The target is a DUF4219 domain-containing protein from the fungus Conoideocrella luteorostrata, possibly a single domain of it. Its binding site is a largely nonpolar helical surface bordered by loops, and the binder is a 66-residue, three-helix miniprotein. Nothing here has been measured: all structures and outcomes are computed.

Target sequence: MDHSKSPSSHPSLQGTSNWNQWILIIKKLAVAEGVWQYLDPEAPNRPEFNEPIELIPGLVNPDATSIVDLDADDFKRFDFLTTQYRTRLQGYYRQKKAIASIQRHIILTIGNYYDIMVLEEDVAG

Starting binder: MSELVRRAWRIVSRAEETGTPLTEEDRRELREIAREAEDEIDNLRVIFLMAYAAVFDDELRRRRRR

The two are predicted to dock like this:
């Protein structure tokens, strides 16, 4: 139970001597979760990481303003698209959680270099 | 969004290309960029750049102090 926290093999950043190892572990985690393309600072253009847009009935029938305006065939199409939307939404939240976990790993392992990023107000108590 | 990361990248790349330590102005701007980046992804990308810059700057200062 207690030993199942973050991977113990992720070294703390100590300088140029272990920069490549430190970043490689983070990159491997991000690649495994399919999110490295969003995080790579050397990529000139990153893909947008946006929550999937909620479906509205107008997508299947431009005249519809609510689901009660859909006939049976349009409702079946809307229901199918809603299922696909929910699948994409679950994937989005999984990747969002992975990104947050990676941020936590960075903060926990960045060592003394944290001060340059967030100032000296690091007295947490 | 990506413009904040591009600004950070330019600062870090210039310092690395010229082999010069980050100035106090450079460090101030990087911290401002990190605070301005409300998008979690852009914030994290800036954090990567700042970590690299800090490691590089610390290495340059060690060579000069010793």
């Amino acid at each position: 139970m207690d030993h199942s926290k973050s991977p113990s093999s992720h070294p703390s950043l100590q300088g140029t001597s272990n920069w490549n190892q430190w970043i490689l572990i983070i990159k491997k985690l991000a690649v495994a979760e399919g999110v490295w393309q969003y995080l790579d600072p050397e990529a000139p253009n990153r893909p947008e990481f946006n929550e999937p847009i909620e479906l509205i009935p107008g997508l299947v029938n431009p005249d519809a303003t609510s689901i009660v305006d859909l006939d049976a065939d349009d409702f079946k199409r809307f229901d199918f698209l809603t299922t696909q939307y929910r699948t994409r939404l679950q994937g989005y939240y999984r990747q969002k959680k992975a990104i947050a976990s990676i941020q936590r790993h960075i903060i926990l392992t960045i060592g003394n270099y944290y001060d340059i990023m967030v100032l000296e107000e690091d007295v947490a108590g | 969004m990506s413009e904040l990361v591009r600004r950070a990248w330019r600062i870090v790349s210039r310092a690395e290309e010229t082999g010069t330590p980050l100035t106090e102005e450079d460090r101030r701007e990087l911290r401002e960029i990190a605070r301005e980046a409300e998008d979690e992804i852009d914030n994290l990308r800036v954090i990567f750049l700042m970590a690299y810059a800090a490691v590089f700057d610390d290495e340059l200062r060690r060579r000069r102090r010793r």

The binder initially lays its third helix across the site. At one end, its Asp39 and Asp42 form salt bridges with the target's Arg46, while its Ile41 rests against target Tyr38, Phe49 and Ile99. Further along, its Ala51 and Val55 reach target Trp19 and Tyr113, respectively. Each variant is built on the working design, the best so far, and compared with it.

The first substitution is R35V, in the binder's second helix, where arginine has no lasting contact with the target. Per the model, it probably leaves recognition intact. Valine makes no steady contact either, which likely explains the indifference, and the starting sequence remains the working design.

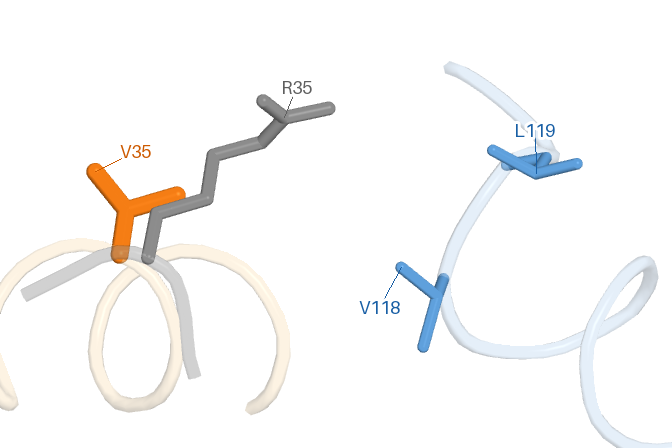
R35V near target Val118 and Leu119, with the old side chain in gray, the new one in orange and target residues in blue. These views use one predicted model apiece and draw its polar contacts as dashes; the text counts only contacts that most of the models share.

W9R replaces a first-helix tryptophan that only grazes the target's Pro41 and Glu42. With it in place, the binder is predicted to bind better. Arg9 hydrogen-bonds to the backbone of both residues and forms a salt bridge with Glu42. A flexible, positive side chain seems to suit this acidic loop, and W9R is carried forward.

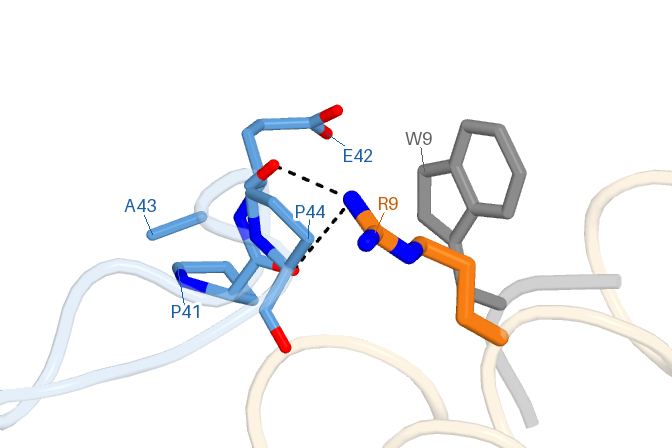
W9R beside target Pro41, Glu42, Ala43 and Pro44.

I47L alters a third-helix residue lying at the fringe of target Gln103, Ile106 and Ile110. The complex is predicted to be about as stable as before. Leucine settles against Ile106, but exchanging similar hydrocarbon side chains apparently adds little. Ile47 stays.

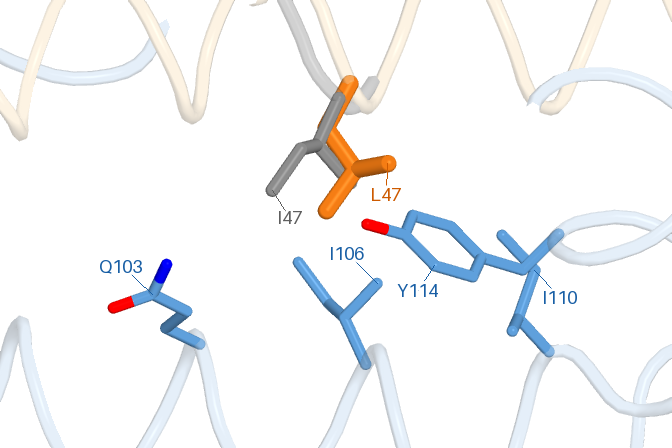
I47L among target Gln103, Ile106, Ile110 and Tyr114.

The next variant combines R31H, F48Y and R61N. The binder's Arg31 leans on target Val118, Phe48 nestles among target Ile23, Ile26, Trp36, Pro41 and Ile106, and Arg61 has no steady partner. Modelled binding drops. His31 reaches target Met117 through Leu119, Asn61 stays free, and Tyr48 keeps Ile23 and Pro41 but trades the rest for Trp19. That lost packing may matter, though no substitution can be blamed individually. None is kept.

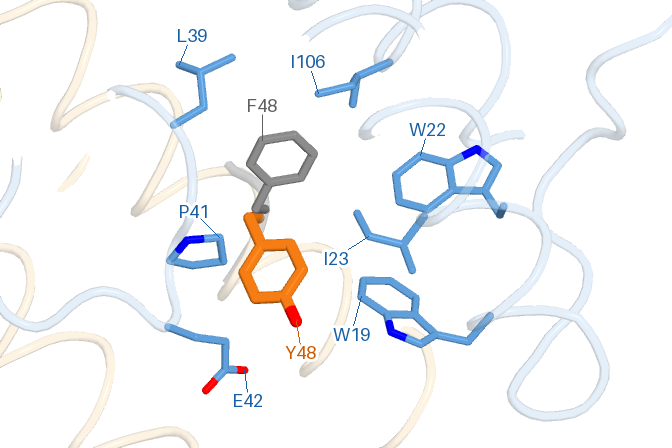
F48Y with target Trp19, Ile23, Pro41 and Ile106.

R27A, R45V and L49D come together. The binder's Arg27 brushes target Ile116 and Met117, and Leu49 covers target Pro41. Arg45 lies against target Leu39 and Arg46 and hydrogen-bonds to the backbone of Asp40 and Ala43. The predicted advantage goes to the working design, by a wide margin. The variant cannot be placed reliably on the target. Valine cannot supply those hydrogen bonds, and aspartate brings negative charge to an acidic loop, so either could contribute.

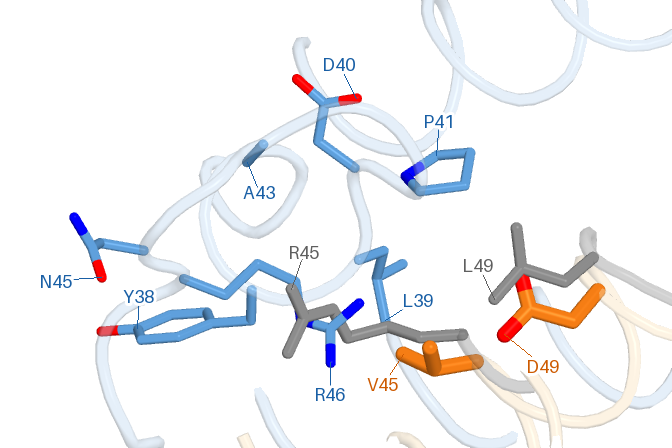
R45V and L49D beside target Leu39, Asp40, Pro41, Ala43 and Arg46.

R9E, R27A and L44M change the binder arginine holding target Pro41 and Glu42, the peripheral Arg27, and a leucine seated against target Leu39, Gln103 and Ile106. Per the model, they probably impair recognition. Met44 adds contacts with target Ile99 and Ile102, and Ala27 has none. Glu9 leaves Glu42 for target Arg46, which loses its salt bridges to the binder's Asp39 and Asp42. The charge reversal is a plausible but unproven cause, and the variant is set aside.

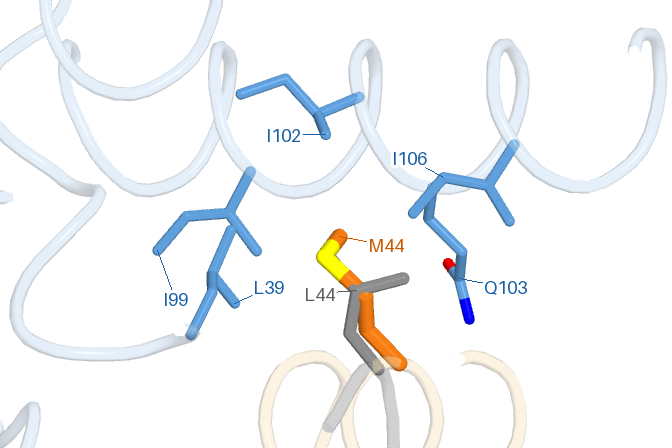
L44M among target Leu39, Ile99, Ile102, Gln103 and Ile106.

R45Y, on its own, replaces the binder arginine that bonds to the backbone of target Asp40 and Ala43. The binder is expected to bind far worse. No dependable arrangement of the complex emerges. Arginine's long reach and ability to donate several hydrogen bonds probably secure this loop, outweighing the like charge of target Arg46 nearby. Arg45 stays.

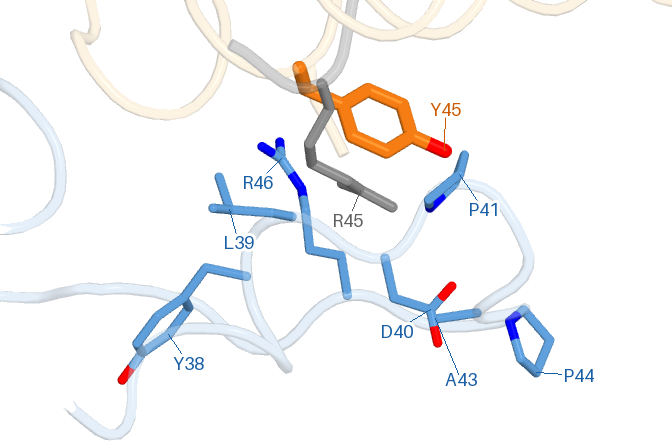
R45Y beside target Leu39, Asp40, Pro41, Ala43 and Arg46.

E40Y, F48Y and D58H are spread along the third helix. The binder's Glu40 has no steady partner in the working design, Phe48 occupies the nonpolar patch around target Ile23 and Ile106, and Asp58 hydrogen-bonds to target Tyr113. With these substitutions, the predicted complex is much less stable. Its geometry is too uncertain to identify a cause, although disturbing the Tyr113 bond is one candidate. The working design stands.

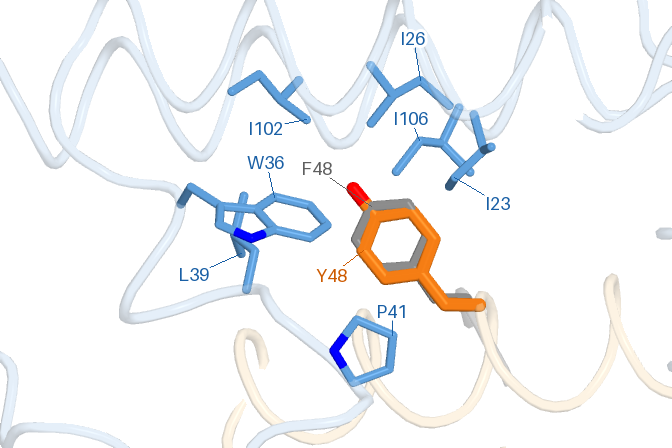
F48Y with target Ile23, Ile26, Trp36, Pro41 and Ile106.

L49W, Y52R and R61E also fall in the third helix, where Leu49 touches target Pro41, Tyr52 touches target Trp19, and Arg61 has no steady contact. Modelled binding rises sharply. Trp49 lies over Pro41 and Glu42 and hydrogen-bonds to the Pro41 backbone, a bond the binder's Arg9 gives up. Arg52 keeps the Trp19 contact and adds a salt bridge to Glu42, while Glu61 remains free. A fuller grip on the acidic loop is the likely reason, though the credit cannot be divided. All three are carried forward.

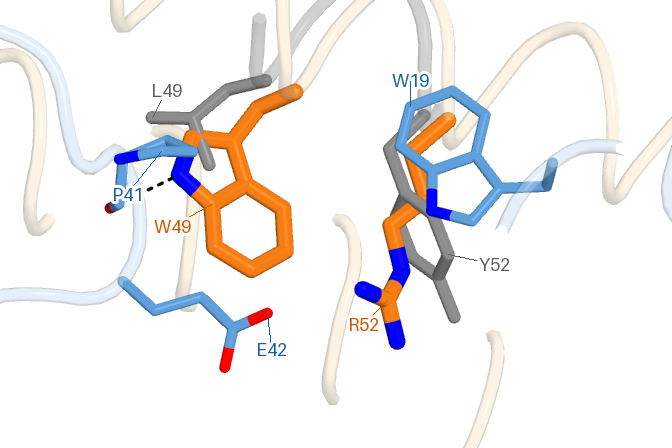
L49W and Y52R with target Trp19, Pro41 and Glu42.

R9Q, R45Y and R52H each replace a binder arginine facing that loop. Arg9 bonds to the target's Glu42 backbone, Arg45 to the Asp40 and Ala43 backbone, and Arg52 pairs with the Glu42 side chain. The prediction strongly favors the working design. The variant finds no convincing placement. R45Y alone was predicted to be damaging and may suffice to explain this, so little is learned about the other two.

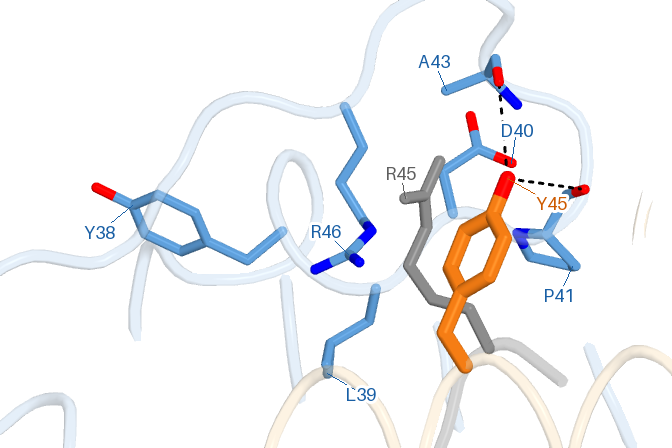
R45Y with target Tyr38, Leu39, Asp40, Pro41, Ala43 and Arg46.

Next come R31Y, E40A and R45N. The binder's Arg31 now touches target Val118 and pairs with Glu120, Glu40 skims target Lys96 and Gln103, and Arg45 holds the loop backbone. Per the model, recognition is probably severely impaired. Tyr31 and Ala40 make only glancing contacts. Asn45 hydrogen-bonds to target Arg46, but the backbone bonds vanish, as do Arg46's salt bridges to the binder's Asp39 and Asp42. Asparagine may be too short to stand in for arginine, though the lost Glu120 pairing could also count. The variant is dropped.

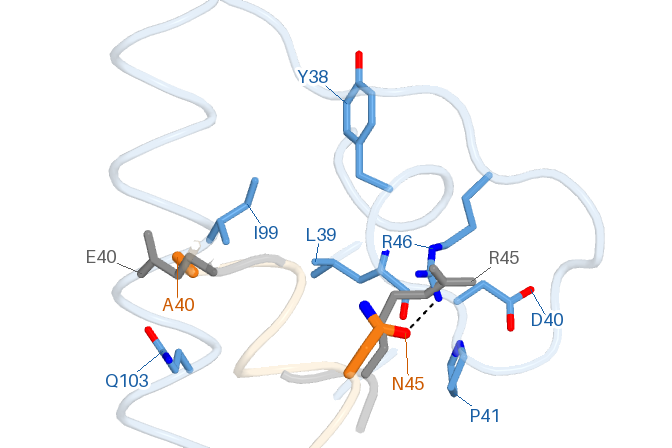
R45N and E40A near target Leu39, Asp40, Arg46, Ile99 and Gln103.

R45K, F48R and D58E alter the binder's contacts with the target's loop backbone, the Ile23 patch and Tyr113, respectively. The binder is predicted to bind much worse. It shifts to a different position, with Arg48 against target Met117 and neither Lys45 nor Glu58 steadily engaged. Placing a charge in a nonpolar patch is probably costly, and preserving charge at the other two positions does not preserve their contacts here. None is adopted.

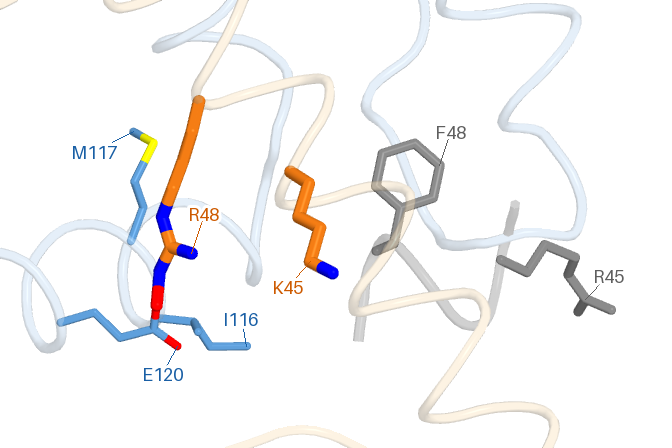
F48R and R45K with target Ile116, Met117 and Glu120, the old binder laid onto the new pose.

R62A trims an arginine near the binder's end that only just reaches target Gln14. The complex is expected to be about as stable as before. Alanine has no steady contact, suggesting that the original touch was dispensable, and new contacts elsewhere with target Val118 and Glu121 bring no evident gain. The working design is unchanged.

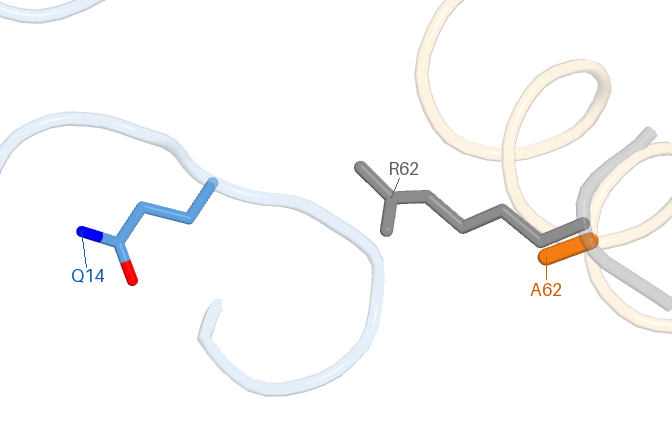
R62A near target Gln14.

E24Q, A34L and F48Y pair two second-helix positions that lack steady contacts with the phenylalanine lying against target Trp22, Ile23, Ile26, Pro41 and Ile106. Predicted binding rises. Gln24 grazes target Asp122, Leu34 gains packing against target Tyr114, and Tyr48 touches Trp19, Ile23 and Pro41 while hydrogen-bonding to Glu42. F48Y also appeared in two poorer variants, so its value may depend on neighbors such as Trp49 and Arg52, or the gain may come from Leu34. All three join the working design.

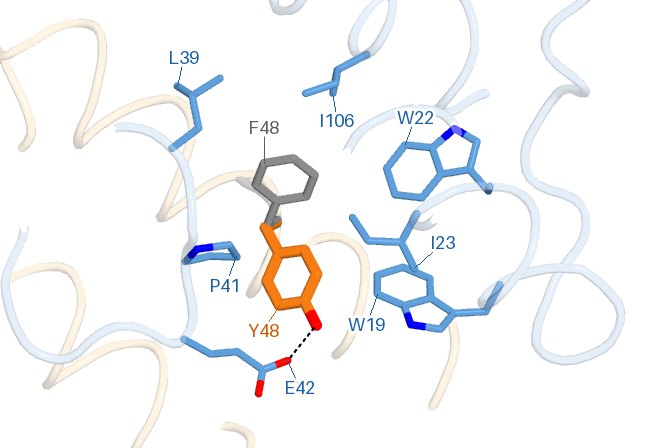
F48Y with target Trp19, Ile23, Pro41 and Glu42.

A54L enlarges a third-helix alanine that sits against target Tyr113 and Met117. Against the working design, the prediction is a tie. Leucine also reaches target Ile116, but the binder's Arg31, Leu34 and Leu44 lose contact with target Val118, Tyr114 and Ile106, respectively. Gains and losses may cancel, and Ala54 stays.

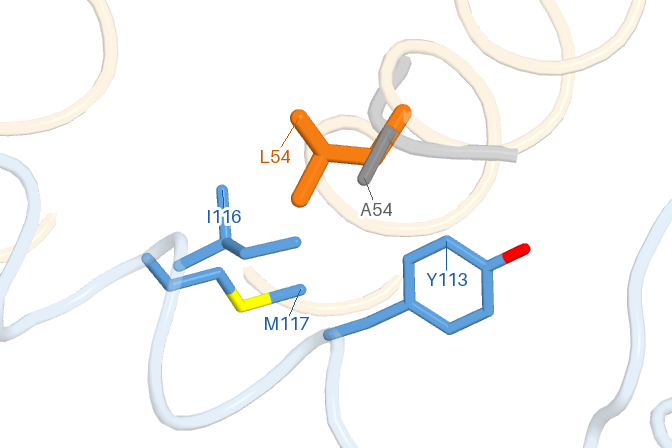
A54L against target Tyr113, Ile116 and Met117.

Y48R, M50P and R52Y all sit midway along the third helix. The binder's Tyr48 and Arg52 both engage target Trp19 and Glu42, and Met50 rests on target Met117. Per the model, these substitutions probably cripple recognition. No trustworthy complex is obtained. Proline may break the helix, Arg48 again brings charge to a largely nonpolar patch, and Tyr52 cannot form the salt bridge. The variant is not kept.

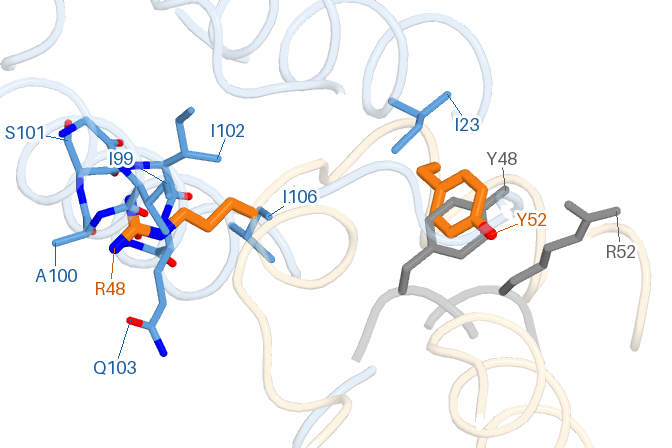
R52Y and Y48R with target Ile23, Ile99, Gln103 and Ile106, the variant laid onto the earlier design's pose.

The best design overall carries W9R, E24Q, A34L, F48Y, L49W, Y52R and R61E. It is predicted to bind far better than the starting binder, with a confidently modelled interface.

Final binder: MSELVRRARRIVSRAEETGTPLTQEDRRELREILREAEDEIDNLRVIYWMARAAVFDDELERRRRR

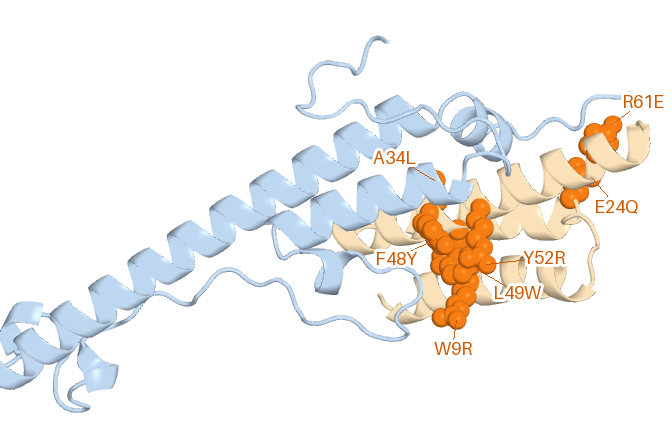
The whole final complex, with the target in pale blue, the binder in pale orange and side chains that differ from the start as orange spheres.

The predictions favor a binder that grips the target's loop from Asp40 to Arg46. The clearest requirement is arginine at binder position 45, bonding to the loop backbone. Arg9 is predicted to help on its own, and Trp49 and Arg52, gained together, add packing and polar contacts around target Pro41 and Glu42. The binder's acidic Asp39 and Asp42 complement target Arg46.

Across the helical surface, the favored design uses nonpolar side chains at binder positions 34, 41, 44, 47, 50, 51, 54 and 55, an aromatic ring at 48, and Asp58 bonded to target Tyr113. Extra bulk at 54 brings no predicted gain, and positions 35 and 62 tolerate smaller residues. The predictions argue against replacing Arg45 and, less firmly because these substitutions came in groups, against acidic residues at 9 or 49, arginine at 48, changes to Asp58, and proline within the binding helix.